The target is a lipoprotein from Neptunomonas, possibly just one domain of it.

Target sequence: MKLLGPLLCCIWLTACTTHGVQNPNYTQVRSSLVVNDINNYGCAQPLISDIEYIIDTGVRVTETELHDHYSTTGCSVSGTLLDNGLVKDFTFDFGGLIYINDGTTIACGPSCCADPSFEYCTYEE

Starting minibinder sequence: SYNFTDEQLINILRLIAGELLRESGDQELIRRAEELIEAVKTGSASQDYIVEKIIEILREMKNDPKNQEAMRRVKDPLIGSANSKIVKKAEQ

The predicted pose of the binder on its target:
Amino acid sequence: MKLLGPLLCCIWLTACTTHGVQNPNYTQVRSSLVVNDINNYGCAQPLISDIEYIIDTGVRVTETELHDHYSTTGCSVSGTLLDNGLVKDFTFDFGGLIYINDGTTIACGPSCCADPSFEYCTYEE
Amino acid sequence: SYNFTDEQLINILRLIAGELLRESGDQELIRRAEELIEAVKTGSASQDYIVEKIIEILREMKNDPKNQEAMRRVKDPLIGSANSKIVKKAEQ
Repeated sequence: MKLLGPLLCCIWLTACTTHGVQNPNYTQVRSSLVVNDINNYGCAQPLISDIEYIIDTGVRVTETELHDHYSTTGCSVSGTLLDNGLVKDFTFDFGGLIYINDGTTIACGPSCCADPSFEYCTYEE
Repeated sequence: SYNFTDEQLINILRLIAGELLRESGDQELIRRAEELIEAVKTGSASQDYIVEKIIEILREMKNDPKNQEAMRRVKDPLIGSANSKIVKKAEQ
């Protein structure tokens, strides 16, 4: 007398969770940017995607790190973004530096600067 | 062809001359930059001529070890400006 036990193969589909965005609090850079061209170099308005690229791939930096490894430029833009629904002001210096009015600074650091197509980079060492 | 303002051309030339003076004192390149400023002010040369001469100066700076820091100090302030196009051509 053969006992047939059904082999129950439970295949659990593990949902791949996307890794969280590196700075999930800072989103939705708004399109009304004000260009600051104090030396009349012909500063061009950056794409929103250029600013978002630094938010996504950049690093938070201290004042000492800024002094030691980055340069400011003659070009910047001012605008607003969202932090979990809260509107915050920012200034983007074209050296790859985003100053947010909550005291956070995000910089295009070594990883961001390794992209040869991305021009907003002054990082050294 | 290029579409710069006279002030944009003068300002990159002043930046070049200033950084050359600060970093090396290369009087030949400084003199060439100052001649181009005068040419812009007097309208004595086309914009294409002025831009091509700026590119020549920048290439000479890039290729001369004493001027490599001056070249970097010209490049960084111009990132994302119309004038950065001149620097990009000099780096090609």

All structures and binding outcomes here are computed predictions, and none comes from an assay.

## Mutant 1

Is this binder improved by changing I to Y at position 79, in the loop between its fourth and fifth helices?

Result: It appears not; predicted binding worsens sharply. In the starting design, which remains the incumbent (the best so far), I79 nestles against the target's T73, F94 and Y120. The mutant has no reliable bound pose. This largely nonpolar patch probably suits a compact aliphatic side chain better than a long ring tipped with a hydroxyl.

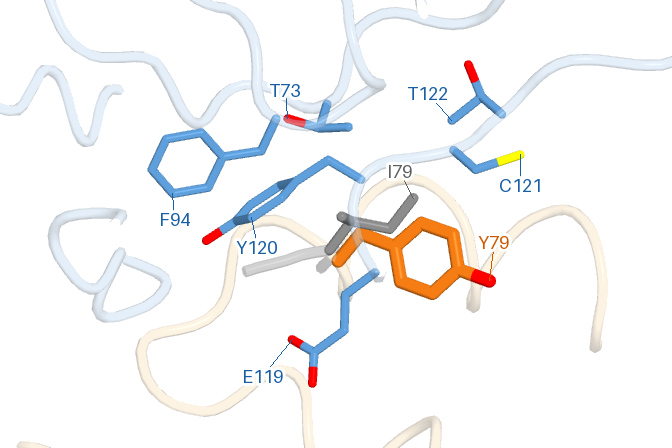
I to Y at position 79, with the old side chain gray, the new one orange, and target residues including T73, F94 and Y120 blue. In every panel, a dashed line is a polar contact in that particular model; the text follows the consensus of the predictions, so the two can differ.

## Mutant 2

True or false: changing Q to R at position 8 and L to F at position 15, both in helix 1, would cost the binder some of its binding.

Result: True, much of the predicted binding is lost. The binder's Q8 only grazes target N40, Y41 and G42, and its L15 grazes Y41. With both enlarged, no convincing complex forms. Crowding is plausible, but neither substitution can be blamed alone.

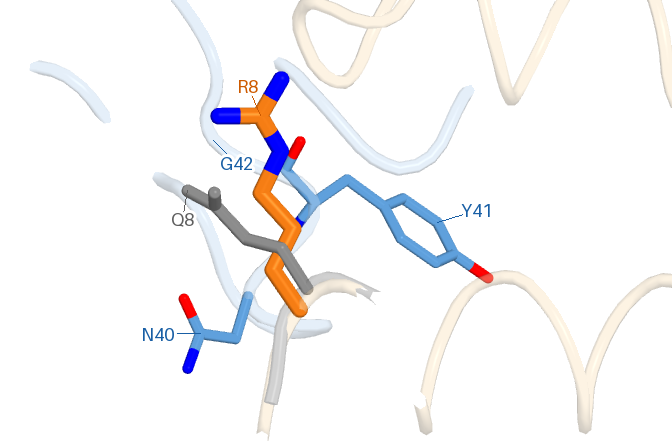
Q to R at position 8, laid onto the incumbent's pose near target N40, Y41 and G42.

## Mutant 3

Is L to Y at position 78, in helix 4, likely to make the binder stickier?

Result: No, it is predicted to be less sticky. The binder's L78 rests against target Y41, whereas the mutant cannot be placed with confidence. Two tyrosines can stack, but a rigid ring may not fit where leucine does.

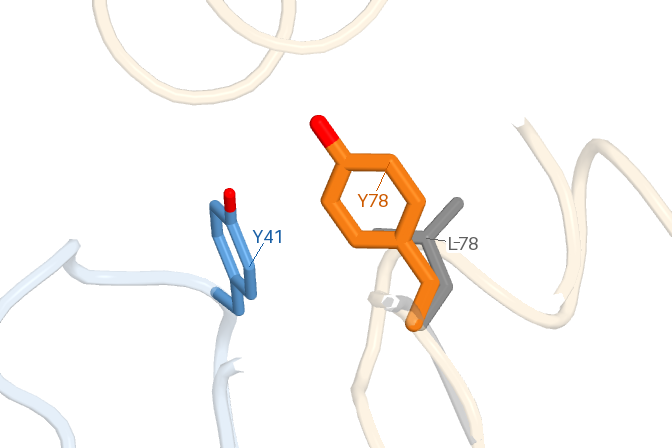
L to Y at position 78, beside target Y41.

## Mutant 4

Could you tell me whether E to R at position 7, in helix 1, loses or gains affinity relative to the incumbent?

Result: It loses a great deal of predicted affinity. The binder's E7 lies against target N40, and with arginine no dependable pose emerges. The target is acidic overall, yet positive charge does not help here, perhaps because the longer side chain fits poorly beside N40.

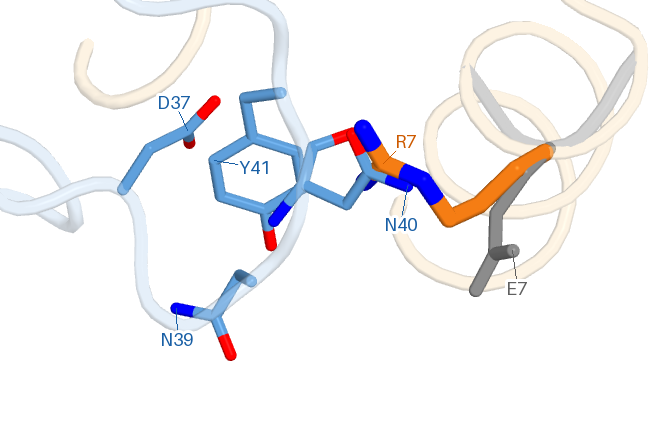
E to R at position 7, laid onto the incumbent's pose near target D37, N39, N40 and Y41.

## Mutant 5

Is the binder improved by L to H at position 15?

Result: It appears not; modelled binding is far worse. The binder's L15 merely brushes target Y41, yet histidine leaves it without a clear pose. So faint a contact hardly explains the loss. Leucine may instead support the binder's own fold.

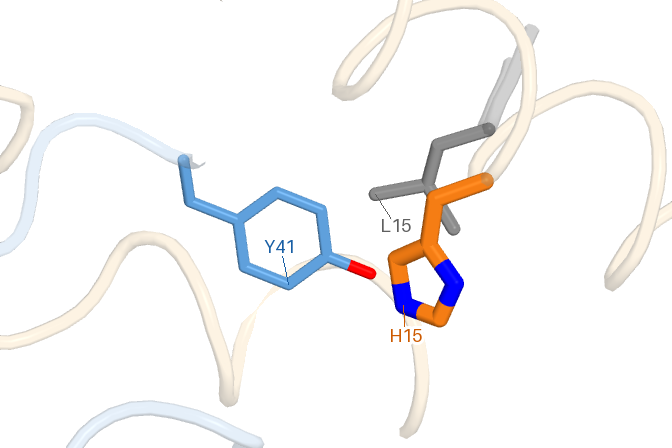
L to H at position 15, near target Y41.

## Mutant 6

True or false: G to S at position 80, in the loop, with K to L at position 88, in helix 5, would cost the binder some binding.

Result: True, and the predicted loss is large. The backbone of binder G80 hydrogen bonds to the target's A44 backbone and to E119, while binder K88 forms a salt bridge with E119. The mutant finds no trustworthy pose. Serine may strain a loop shape that glycine allows, and leucine cannot pair with a charge, but the two effects are not separated.

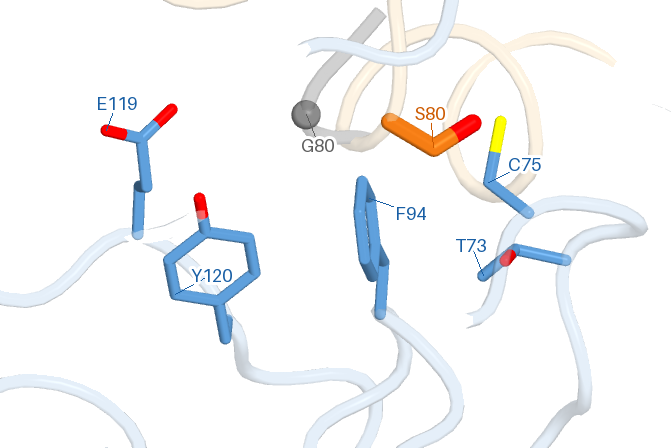
G to S at position 80, near target T73, C75, F94, E119 and Y120.

## Mutant 7

Are D to N at position 76 and P to E at position 77, both in helix 4, likely to make the binder stickier?

Result: Yes, it is predicted to be far stickier, and this mutant becomes the incumbent. The binder's N76 sits against target T122, as D76 did. Its P77 offered only a backbone hydrogen bond to target G74. E77 keeps that bond, adds hydrogen bonds to target Y41 and the G74 backbone, and packs against both residues.

These additions plausibly help, though removing the charge at position 76 may also matter on an acidic target. Neither substitution is tested alone.

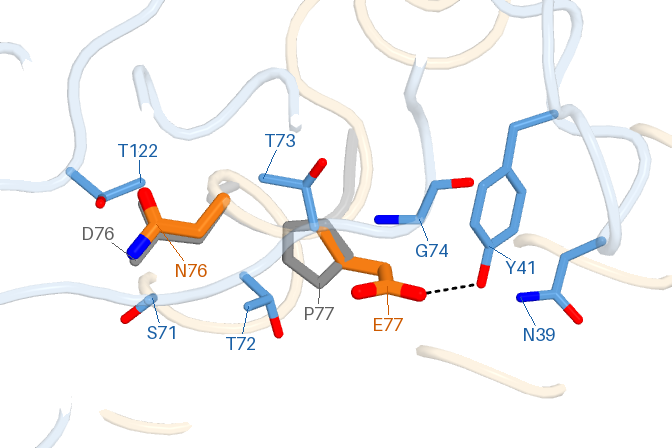
P to E at position 77 and D to N at position 76, with target Y41, G74 and T122 among the residues drawn.

## Mutant 8

Does pairing L to I at position 15 with A to T at position 82, in helix 5, lose or gain affinity against the incumbent?

Result: It loses predicted affinity heavily, despite new contacts. The binder's I15 packs against target Y41, which L15 only skimmed. T82 keeps alanine's backbone bonds to target Y41 and G42 and its packing on G42, and adds a hydrogen bond to the G42 backbone. Binder K88 regains its salt bridge with target E119, but binder E77 loses its packing and one hydrogen bond at G74.

The contacts do not clearly explain the drop. Both new residues branch close to the backbone, which helices tend to disfavor, and either could be responsible.

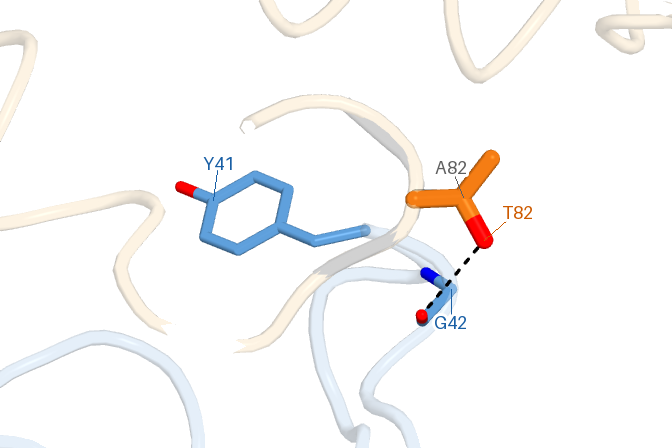
A to T at position 82, beside target Y41 and G42.

## Mutant 9

Is the binder improved by L to E at position 15?

Result: It appears not; computed binding worsens. Like leucine, the binder's E15 scarcely reaches target Y41, and binder E77 no longer packs against target G74. Every mutant replacing L15 fares worse, which suggests that its particular nonpolar shape helps hold the binder together.

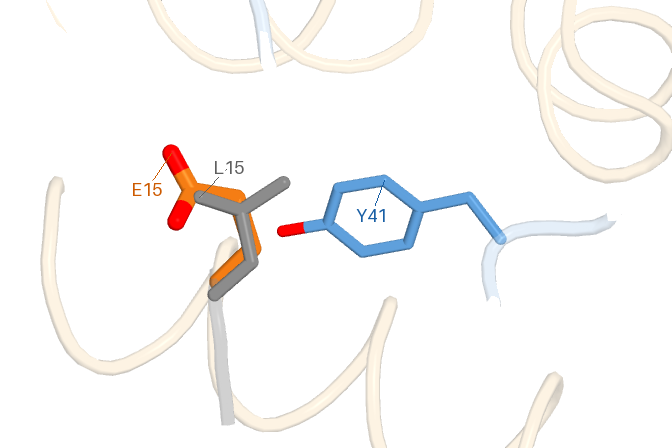
L to E at position 15, near target Y41.

## Mutant 10

True or false: A to V at position 82 would cost the binder some binding.

Result: False; predicted binding is retained at about the same level, and the incumbent stays. Like alanine, the binder's V82 makes backbone hydrogen bonds with target Y41 and G42 and leans on G42. Branching is evidently tolerated here, which shifts suspicion in mutant 8 toward I15 or threonine's hydroxyl.

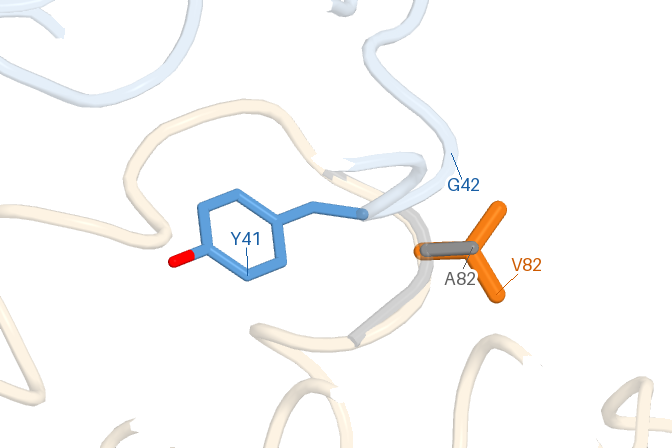
A to V at position 82, beside target Y41 and G42.

## Mutant 11

Is S to V at position 81, in the loop, likely to make the binder stickier?

Result: No, it is predicted to be less sticky. The binder's S81 touches target Y41, and V81 touches G42 as well. Binder Q8 and N11 gain hydrogen bonds to target N40, and Q8 packs against G42. However, binder E7 stops packing on N40, and binder E77 and A82 lose their hydrogen bonds to Y41. Valine may shift the loop enough to disturb the bonding around that tyrosine.

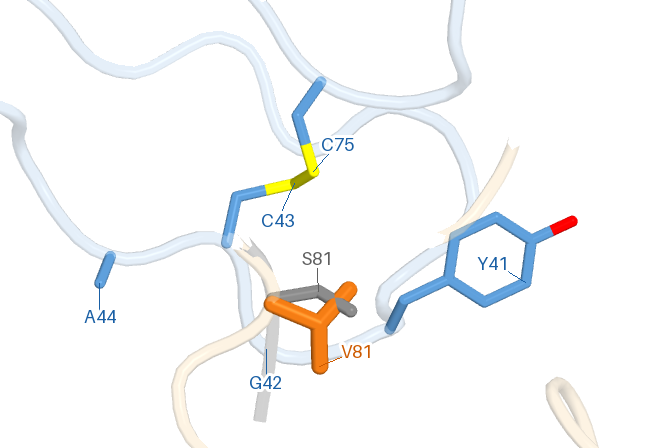
S to V at position 81, near target Y41, G42, C43, A44 and C75.

## Mutant 12

Is affinity lost or gained with E to R at position 7, R to L at position 72 in helix 4, and K to R at position 88?

Result: Predicted affinity falls steeply. In the incumbent, binder E7 hydrogen bonds to target N40, R72 forms a salt bridge with target E124, and K88 only just reaches target E119. The mutant has no credible pose. R7 was already damaging alone and L72 cannot form a salt bridge, so little can be learned about R88.

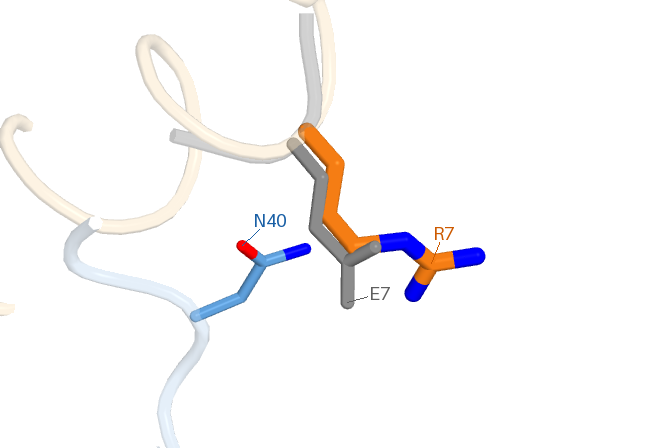
E to R at position 7, laid onto the incumbent's pose near target N40.

## Mutant 13

Is the binder improved by N to L at position 83, in helix 5?

Result: It appears so; predicted binding improves, and this mutant becomes the incumbent. The binder's N83 and L83 both pack against target Y41 and share a backbone hydrogen bond with it, so no new contact explains the gain. Leucine may be a better nonpolar partner for the ring, and it generally favors a helix more than asparagine does.

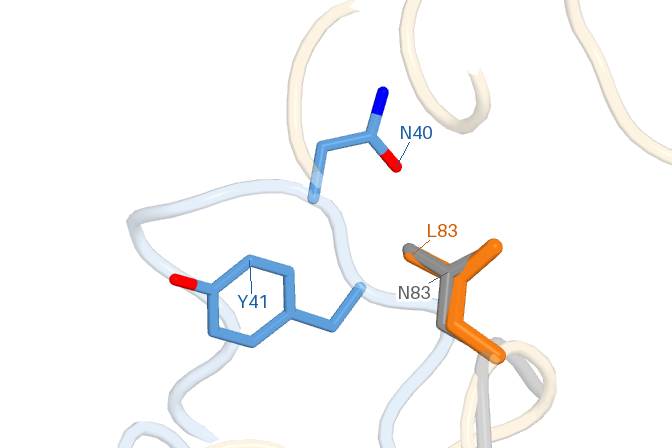
N to L at position 83, beside target N40 and Y41.

## Mutant 14

True or false: E to D at position 77 would cost the binder some binding.

Result: False; modelled binding is essentially retained, and the incumbent keeps E77. The shorter D77 preserves the hydrogen bonds to target Y41 and G74 and the packing on Y41, giving up only the packing on G74. That packing therefore seems dispensable, and is unlikely to explain mutant 9.

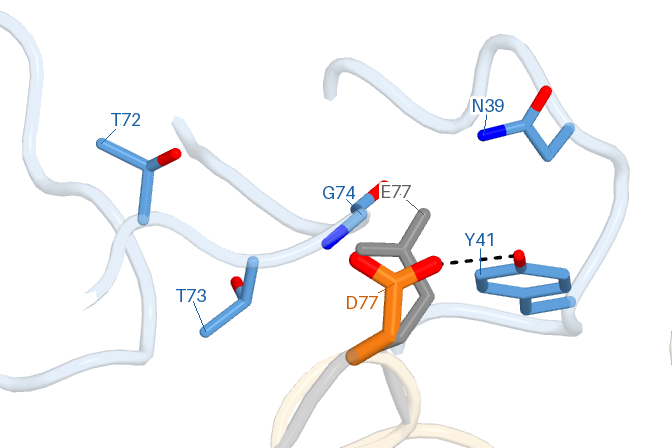
E to D at position 77, near target N39, Y41, T72, T73 and G74.

## Mutant 15

Are F to V at position 4, Q to E at position 27 and K to E at position 85 likely to make the binder stickier?

Result: Yes, it is predicted to be stickier, and all three pass into the new incumbent. They sit in the binder's opening loop, helix 2 and helix 5 respectively, and none has lasting target contact before or after. Elsewhere, binder Q8 gains a hydrogen bond to target N40 and packing on Y41, binder N11 bonds to the N40 backbone, and binder E7 stops packing on N40. Helix 1 may settle differently, but the effect seems indirect and no single substitution can be credited.

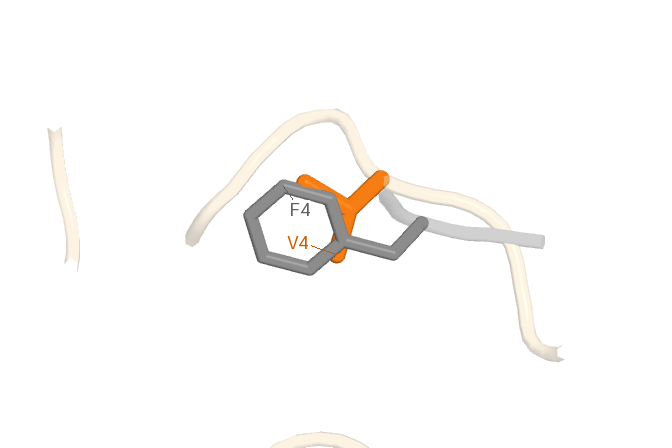
F to V at position 4, with no target residue close enough to be drawn.

## Mutant 16

Could you tell me whether E to D at position 7, with S to A at position 81, loses or gains affinity relative to the incumbent?

Result: It loses predicted affinity. The binder's E7 hydrogen bonds to target N40, while the shorter D7 hardly reaches it. Binder A81 still touches target Y41, but the bond from binder E77 to Y41 disappears, as it did with V81. Serine's hydroxyl may help organize this region, though either substitution could account for the loss.

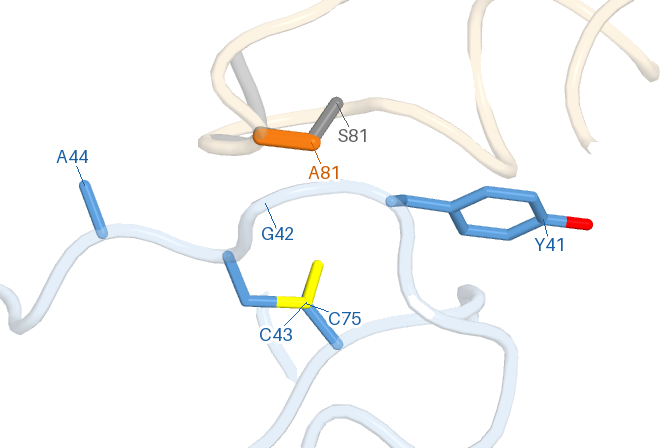
S to A at position 81, near target Y41, G42, C43, A44 and C75.

## Mutant 17

Is the binder improved by R to E at position 72?

Result: It appears not; predicted binding worsens drastically. The binder's R72 packs against target E124 and forms a salt bridge with it, while the mutant yields no believable pose. The reversal probably replaces attraction with repulsion between two carboxylates.

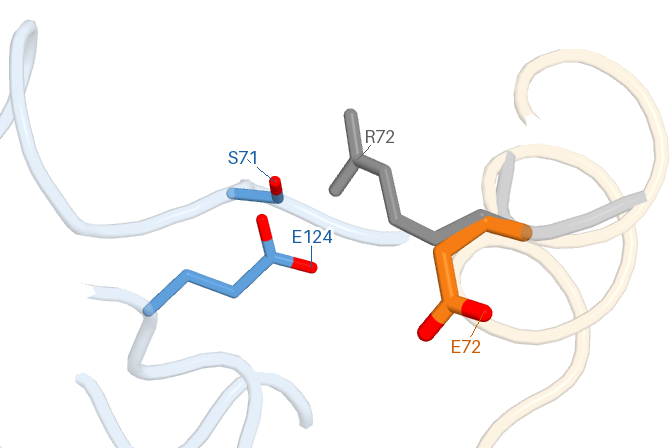
R to E at position 72, laid onto the incumbent's pose near target S71 and E124.

## What the target wants

The best design overall is mutant 15, which has a confidently modelled interface and far better predicted binding than the start. It carries F to V at position 4, Q to E at 27, D to N at 76, P to E at 77, N to L at 83 and K to E at 85.

Final sequence: SYNVTDEQLINILRLIAGELLRESGDEELIRRAEELIEAVKTGSASQDYIVEKIIEILREMKNDPKNQEAMRRVKNELIGSALSEIVKKAEQ

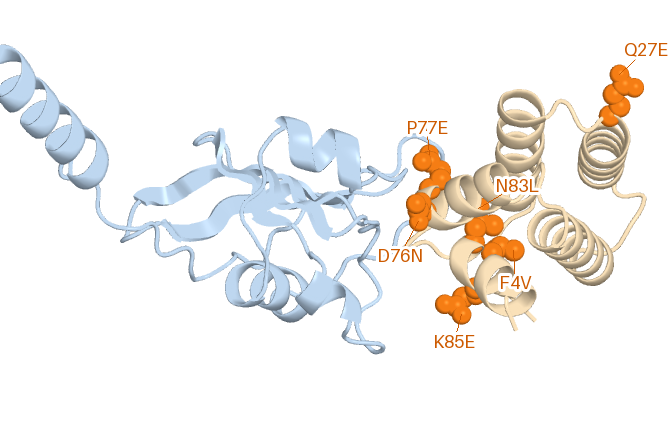
The final complex, with the target pale blue, the binder pale orange, and side chains that differ from the start as orange spheres.

The predictions favor a binder that surrounds Y41 in the target's loops. Leucines at binder positions 78 and 83 and serine at 81 suit that ring, and either acidic residue at 77 can bond to both Y41 and G74. Binder G80 and A82 supply backbone hydrogen bonds to target A44, Y41 and G42, with valine also acceptable at 82. An aliphatic I79 suits the patch of target T73, F94 and Y120.

Around this core, the predictions favor polar binder residues E7, Q8 and N11 facing target N39 and N40, and a positive R72 opposite target E124. Binder N76 against T122 and K88 opposite E119 also belong to the best design, though their separate worth is untested.

The predictions disfavor tyrosine at binder position 78 or 79, arginine at 7, an acid at 72, valine at 81, and the tested replacements of L15. Extra contacts alone do not ensure better predicted binding, especially when the hydrogen bonds around target Y41 are disturbed.